# Reading a nanobody interface with a Halobacteriales acetyltransferase

The target is ribosomal-protein-alanine N-acetyltransferase from Halobacteriales: MTTAAARADAGVRKAVRADLLEVFRIEKRSFTQPWPYEAFERFLGEPGFLVADDDGVVGYVVADTMPNHGTSMGHIKDLAVDPDRRGEGVGRLLLGEALGALFVDGAGRVKLEVRESNEAAQTLYREFGFETHHVIPAYYDDGEDACIMVRGR

The starting binder is a 122-residue nanobody: QVQLQESGGGLVQAGGSLRLSCAVSGSVSSIKLADWYRQAPGKQRELVASLYRLGSTDYADSVKGRFTITRDNAKNTVYLQMNSLKPEDTAVYYCHAIIQLSYDGFPVDDYWGQGTQVTVSS

Modelled complex:
Amino acid sequence: MTTAAARADAGVRKAVRADLLEVFRIEKRSFTQPWPYEAFERFLGEPGFLVADDDGVVGYVVADTMPNHGTSMGHIKDLAVDPDRRGEGVGRLLLGEALGALFVDGAGRVKLEVRESNEAAQTLYREFGFETHHVIPAYYDDGEDACIMVRGR
Amino acid sequence: QVQLQESGGGLVQAGGSLRLSCAVSGSVSSIKLADWYRQAPGKQRELVASLYRLGSTDYADSVKGRFTITRDNAKNTVYLQMNSLKPEDTAVYYCHAIIQLSYDGFPVDDYWGQGTQVTVSS
Repeated sequence: MTTAAARADAGVRKAVRADLLEVFRIEKRSFTQPWPYEAFERFLGEPGFLVADDDGVVGYVVADTMPNHGTSMGHIKDLAVDPDRRGEGVGRLLLGEALGALFVDGAGRVKLEVRESNEAAQTLYREFGFETHHVIPAYYDDGEDACIMVRGR
Repeated sequence: QVQLQESGGGLVQAGGSLRLSCAVSGSVSSIKLADWYRQAPGKQRELVASLYRLGSTDYADSVKGRFTITRDNAKNTVYLQMNSLKPEDTAVYYCHAIIQLSYDGFPVDDYWGQGTQVTVSS
């Protein structure tokens, strides 16, 4: 199959409450254990909660910053693209915009969790400067380990 | 809302023992990871001990054999037993946990305590 890397026509913008039904529908189609609707409400207003809009929501990222006892840490918690729109560069666009938003918000580093078996996602994250920092055993409910990946500014 | 509350810090003579507690409050479904970190003045925060969901543990080399991390699931409390304390163990100790709330499918998140001071005198 020959697929040219299409530039996403979607405009990335902050998520608003009106987006949440479309976000939730994508979540349910994308994951075996989807977040509940109210989880997305919790993140409205966060600098890293963004949607890709192309005549409707076609993808989203949920990220925030967590103050701790040191430098602020950005955390990408969810990233999904409408299954019917995958392969169009929407995920890359969302990831890049989220990183920018987190760094503007003052994050010194950004972390995420990914299944140890998900080589495609890990490859994508490495292209964006993430490296595996450590592994958490049996992180996922089915017993799979998580790679914790981190990037600096 | 989940909160972590440390207790058990204080002043102790070298060679002594302390047990730190981290009480986890709120509607908790599972604790995916519990850690203790410490930060001495002028130093970077360092990981001291980890307790994973299924019970395995890891320790920093500097505390292996002296510190033990445990969990009491009935009390939702994580402990750090610190034995054979040395002046270099003096630090603020922080509890950290990755917790899933009781709501089905709700996002897992990081939680930090405010820290408890441990001072080991010679």

The target site includes a loop and helix spanning Pro34 to Phe43, strands bearing Met66, Lys77 and Lys111, and a stretch from Ile136 to Asp141. All structures and binding outcomes here are computed, with none measured.

Numbering runs sequentially along each chain, without an antibody scheme. Residues belong to the binder unless marked as the target's, and CDR1 to CDR3 are its binding loops. Each mutant is made from and compared with the best design so far, the current lead.

## CDR1 and its neighbouring loops

What do p.Lys32Tyr in CDR1 and p.Leu54Met in CDR2 together do to target engagement? They probably weaken it greatly. In the lead, Lys32 forms a salt bridge with target Asp141 and hydrogen-bonds to the backbone of target Tyr139, while Leu54 rests on target Ala138. The mutant cannot be placed reliably. Losing the charge may matter, but neither swap is tested alone.

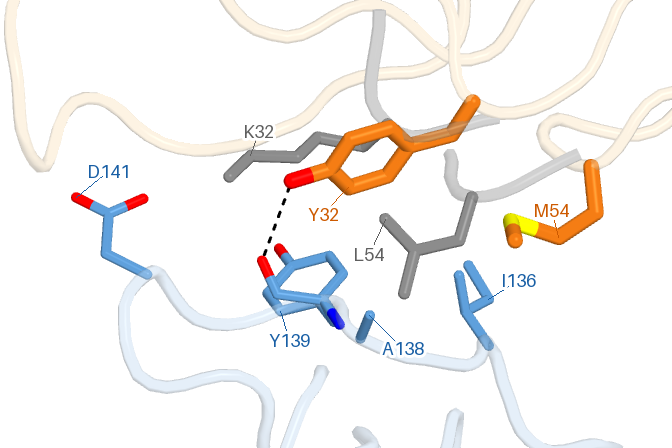
The swaps p.Lys32Tyr and p.Leu54Met, with old side chains gray, new ones orange, and target Ile136, Ala138, Tyr139 and Asp141 blue. In every panel, a dashed line is a polar contact in that particular model; only those that persist from model to model count as bonds in the text.

Would p.Ser102Gly with p.Val108Pro, both in CDR3, mature affinity? Yes, predicted affinity rises, and both are carried forward. Position 102 has no stable contact either way, position 108 still grazes target Tyr139, and Pro107 loses its packing against target Ala39. Glycine and proline may favour a useful loop shape, though their effects cannot be separated.

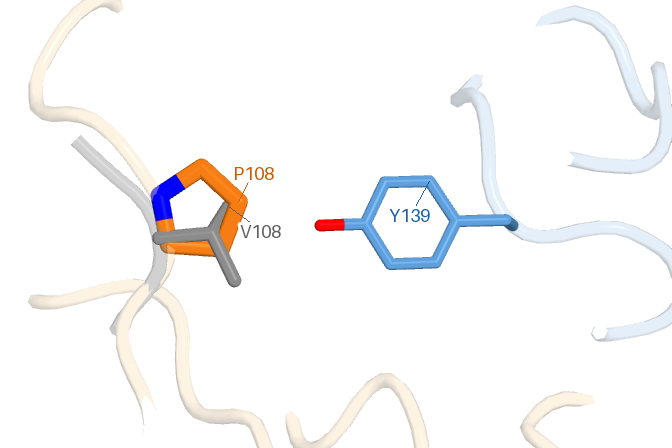
The swap p.Val108Pro beside target Tyr139.

Is binding diminished by p.Leu33Ser in CDR1? No, it is predicted to hold, and the lead stays. Leucine packs against target Ile136, whereas the smaller, polar serine only brushes it, suggesting that this hydrophobic contact contributes little.

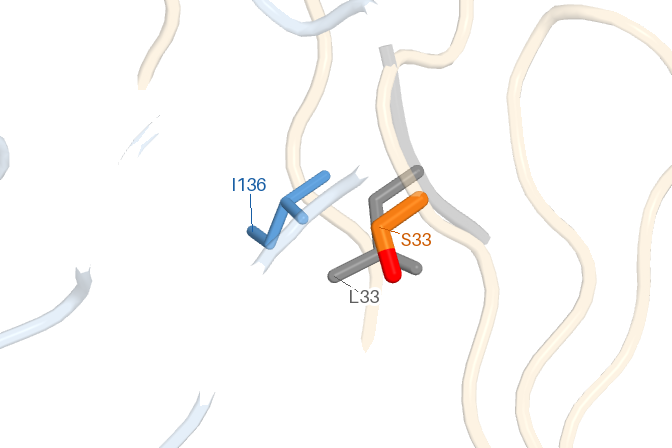
The swap p.Leu33Ser beside target Ile136.

## CDR3 and the surface around target Trp35

Which binds more strongly, p.Pro107Ser or the current lead? The lead does, by a wide predicted margin. Both residues lie against target Trp35, so the contacts leave the gap unexplained. Proline's ring may hold the backbone in a shape that serine cannot maintain.

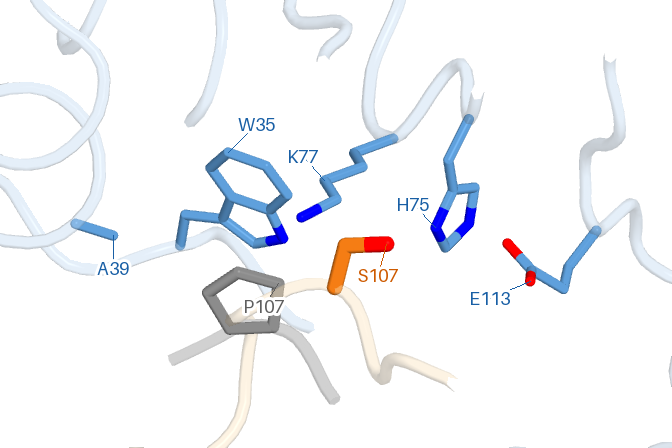
The swap p.Pro107Ser with target Trp35, Ala39 and Lys77.

Could you say whether p.Gly105Leu is favourable for binding? It is modelled as unfavourable. Glycine skims target Pro34, Trp35 and Pro36, while leucine keeps only the last of these light touches. The loop may need glycine's small size or backbone freedom.

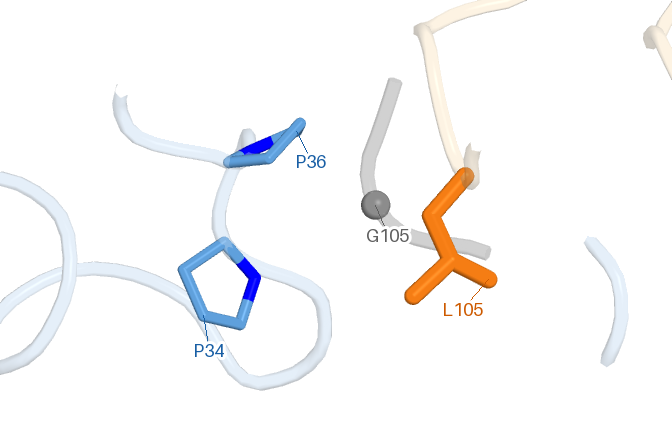
The swap p.Gly105Leu near target Pro34 and Pro36.

How does p.Phe106Leu affect engagement? It probably weakens it. Phenylalanine covers target Pro36, Glu38, Ala39 and Arg42, but leucine reaches only the latter pair. A broad aromatic ring seems better suited to this surface.

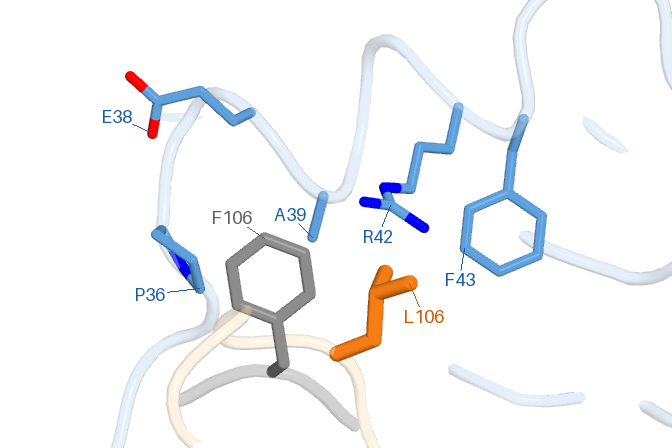
The swap p.Phe106Leu with target Pro36, Glu38, Ala39 and Arg42.

Does p.Asp104Pro count as affinity-maturing? Yes, computed affinity improves, and this mutant becomes the current lead. Neither residue touches the target steadily, and framework Trp112 loses contact with target His69, so the contacts offer no explanation. Stiffening the loop or removing a negative charge might help.

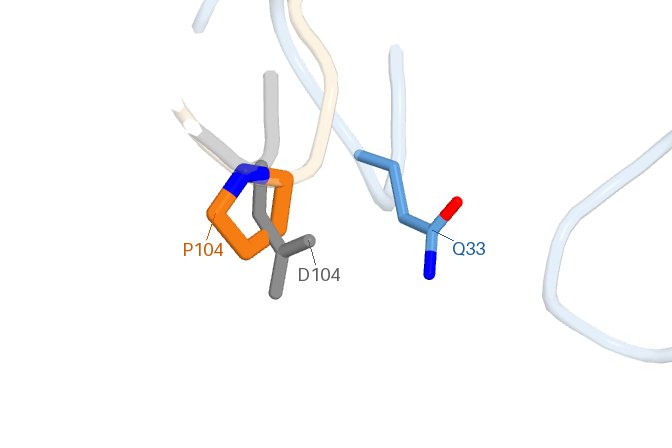
The swap p.Asp104Pro near target Gln33.

## CDR2 and CDR3, near target Ile136 and beyond

Does p.Ser56Gly in CDR2 diminish binding? No, predicted binding is about level, and serine stays. Neither residue has a lasting partner on the target, so there is apparently little to lose.

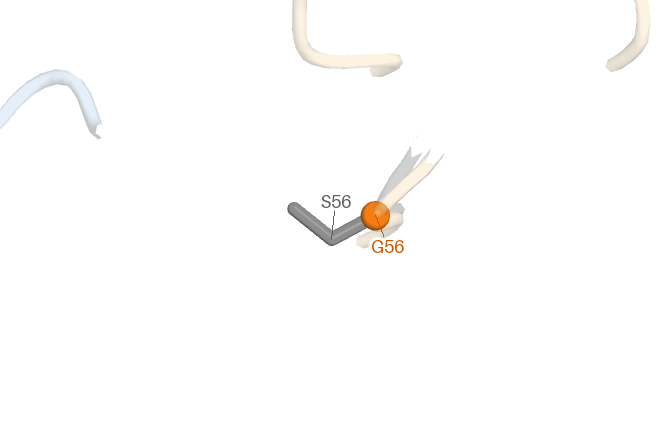
The swap p.Ser56Gly, with no target residue close enough to draw.

How does p.Tyr103Met in CDR3 rank against the current lead? They look equivalent in the prediction, so the swap is set aside. Neither the aromatic ring nor the flexible methionine settles against the target.

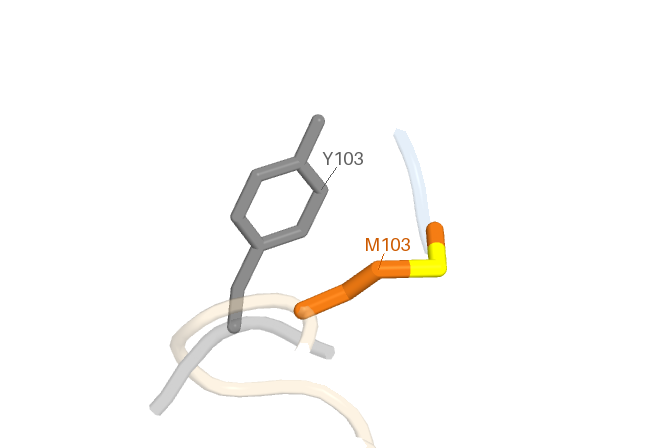
The swap p.Tyr103Met, with the old binder laid onto the new pose and no target residue nearby.

Is p.Tyr52Phe in CDR2 a favourable change? It is predicted to be neutral, and tyrosine stays. Both rings sit against target Ile136 and Pro137, which suggests that the hydroxyl is dispensable.

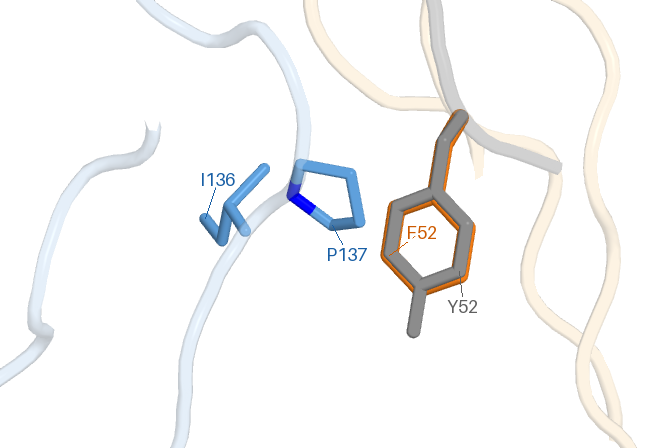
The swap p.Tyr52Phe beside target Ile136 and Pro137.

What happens to engagement with p.Ile98Arg in CDR3? It is expected to fall sharply. Isoleucine lightly touches target Ile136 and Tyr139, while the mutant has no dependable modelled placement. A long, charged side chain may fit poorly beside this largely nonpolar patch.

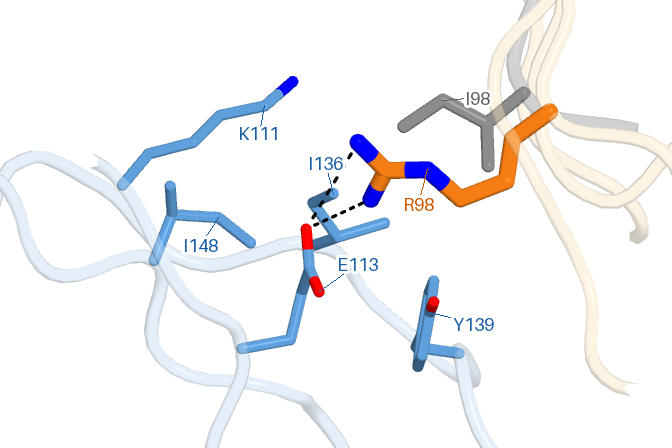
The swap p.Ile98Arg with target Lys111, Glu113, Ile136 and Tyr139.

Would pairing p.Tyr52Gln with p.Gly105Gln mature affinity? No, predicted affinity erodes severely. In the lead, Tyr52 covers target Ile136 and Pro137, and Gly105 skims target Pro34 to Pro36. Where the mutant sits is uncertain. Losing the ring, crowding CDR3 or both could be responsible.

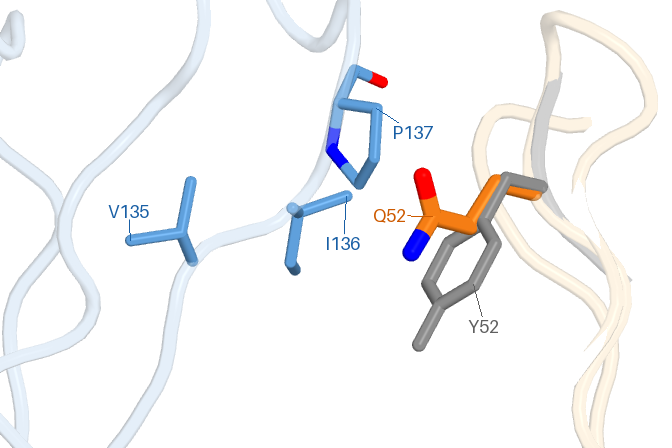
The swap p.Tyr52Gln near target Val135, Ile136 and Pro137, with the mutant laid onto the earlier pose.

## The target's strands and flanking loops

Is binding diminished in the CDR3 mutant p.Asp110Tyr? No, it is modelled as about equal, and aspartate stays. Tyrosine gives up the salt bridge to target Lys111 but keeps contact with target Met66, packs against target His75, Lys111 and Glu113, and hydrogen-bonds to that glutamate. Trp112 also regains target His69. These gains plausibly offset the lost charge pair.

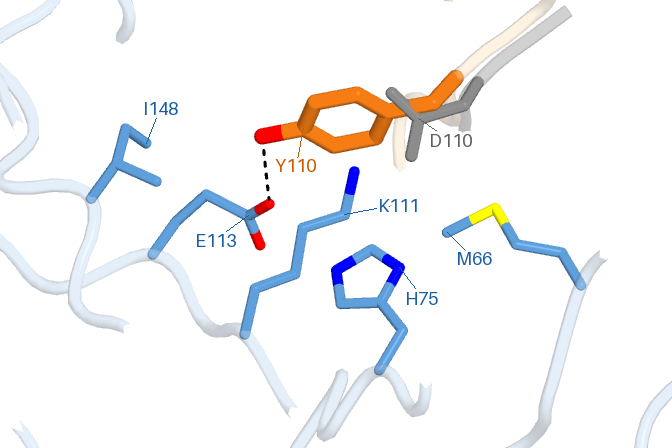
The swap p.Asp110Tyr with target Met66, His75, Lys111 and Glu113.

What would you predict for p.Arg53Tyr in CDR2? Engagement is probably much weaker. Tyrosine still rests on target Ala138 but lacks arginine's hydrogen bonds to the backbone of target Ala138 and Tyr140. Lys32 also loses its salt bridge, and framework Arg45 approaches the like-charged target Arg109. Arginine's long reach and hydrogen-bond donors may anchor this side of the interface.

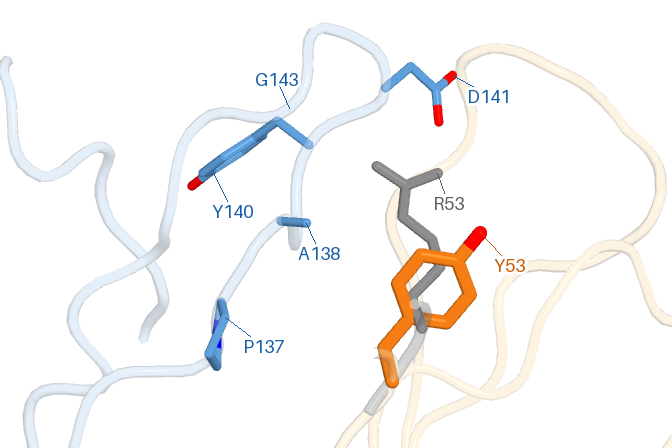
The swap p.Arg53Tyr with target Ala138, Tyr140 and Asp141.

Is p.Asp110Phe an affinity-maturing swap? No, computed affinity drops steeply. Phenylalanine lies against target His75, Lys111 and Glu113, but loses both the salt bridge and the contact with target Met66. Unlike tyrosine, it has no hydroxyl to offer target Glu113, which may explain why the two rings fare so differently.

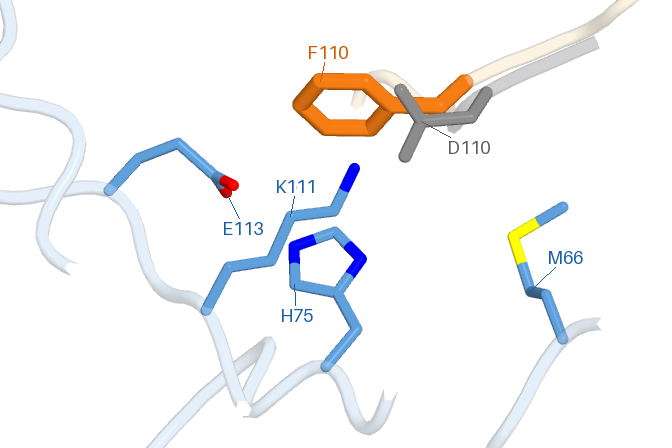
The swap p.Asp110Phe with target Met66, His75, Lys111 and Glu113.

## Along CDR3

Which is the stronger binder, p.Tyr103Gly or the current lead? The mutant is predicted to be stronger and becomes the lead. Position 103 still has no stable contact, and Lys32 loses its hydrogen bond to target Tyr139, so contacts do not account for the gain. Since methionine makes little difference here, glycine may permit a turn that larger residues resist.

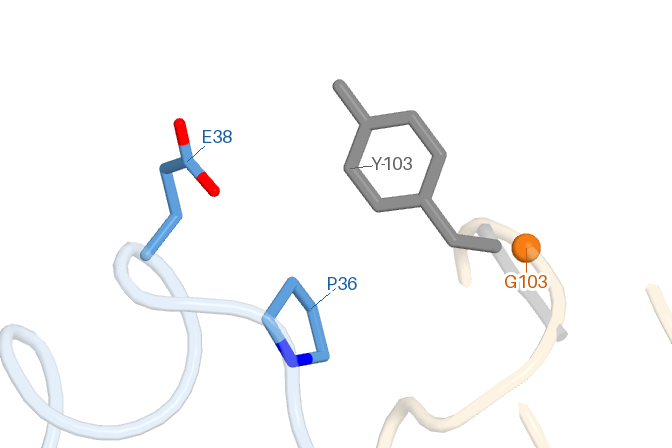
The swap p.Tyr103Gly near target Pro36 and Glu38.

Would you call p.Asp109Tyr favourable for binding? The prediction is unfavourable. Aspartate pairs with target Lys77 despite sitting near the negative target Asp64. Tyrosine instead packs against target Arg42, Phe43 and Lys77 and hydrogen-bonds to that arginine. Lys32 recovers its backbone bond, while Arg53 loses packing against target Ala138. The salt bridge seems worth more than the added contacts.

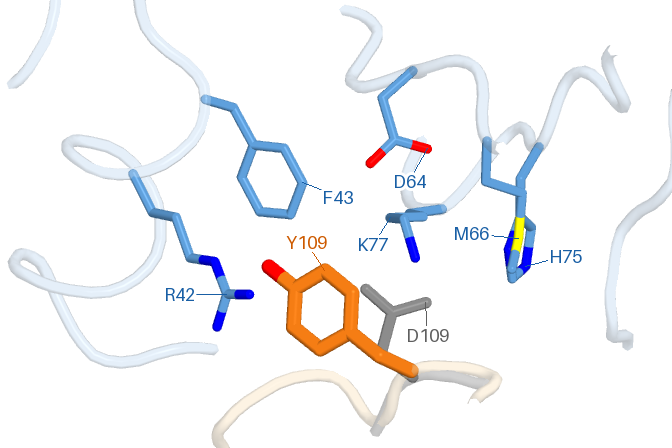
The swap p.Asp109Tyr with target Arg42, Phe43, Asp64 and Lys77.

What does p.Pro108Leu mean for engagement? A large loss is expected. Proline by now packs against target Tyr139, and so does leucine, although Arg53 loses packing against target Ala138. With the local contact preserved, proline's backbone restraint may be what matters.

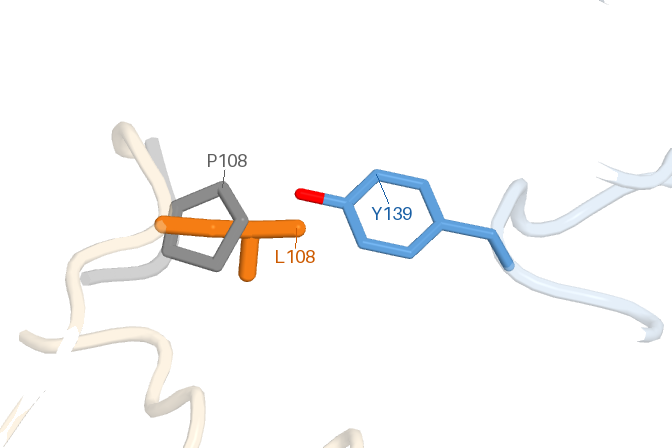
The swap p.Pro108Leu beside target Tyr139.

## The whole interface

The best design carries p.Ser102Gly, p.Tyr103Gly, p.Asp104Pro and p.Val108Pro: QVQLQESGGGLVQAGGSLRLSCAVSGSVSSIKLADWYRQAPGKQRELVASLYRLGSTDYADSVKGRFTITRDNAKNTVYLQMNSLKPEDTAVYYCHAIIQLGGPGFPPDDYWGQGTQVTVSS

It is predicted to bind far better than the starting nanobody, with moderate confidence in the modelled interface.

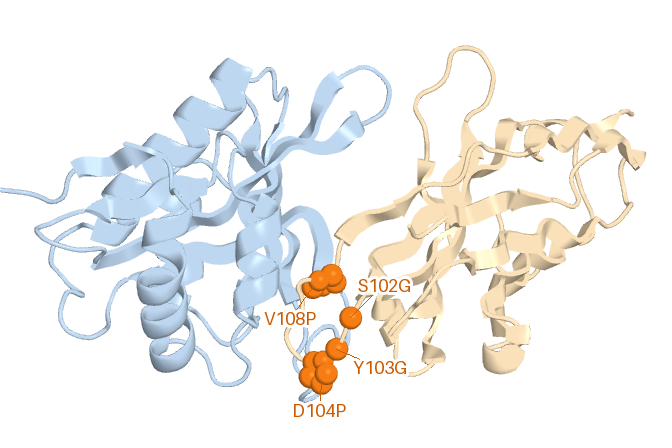
The final complex, with the target pale blue, the binder pale orange and side chains that differ from the start as orange spheres.

Along target Ile136 to Asp141, the predictions favour Arg53 for backbone hydrogen bonds and accept either tyrosine or phenylalanine at position 52. Lys32 supplies a salt bridge there, though its own contribution is not isolated. On the strands, they favour Asp109 opposite target Lys77 and Asp110 opposite target Lys111, with tyrosine a comparable choice at 110.

In the middle of CDR3, they favour aromatic Phe106 against target Pro36 and Ala39, Pro107 against target Trp35, and Pro108 against target Tyr139. Glycine and proline at positions 102 to 105 make little contact and probably shape the loop.

The predictions argue against replacing Pro107 or Pro108, adding bulk at 105, putting arginine at 98, or trading the charged residues at 53, 109 and 110 for rings simply to gain packing.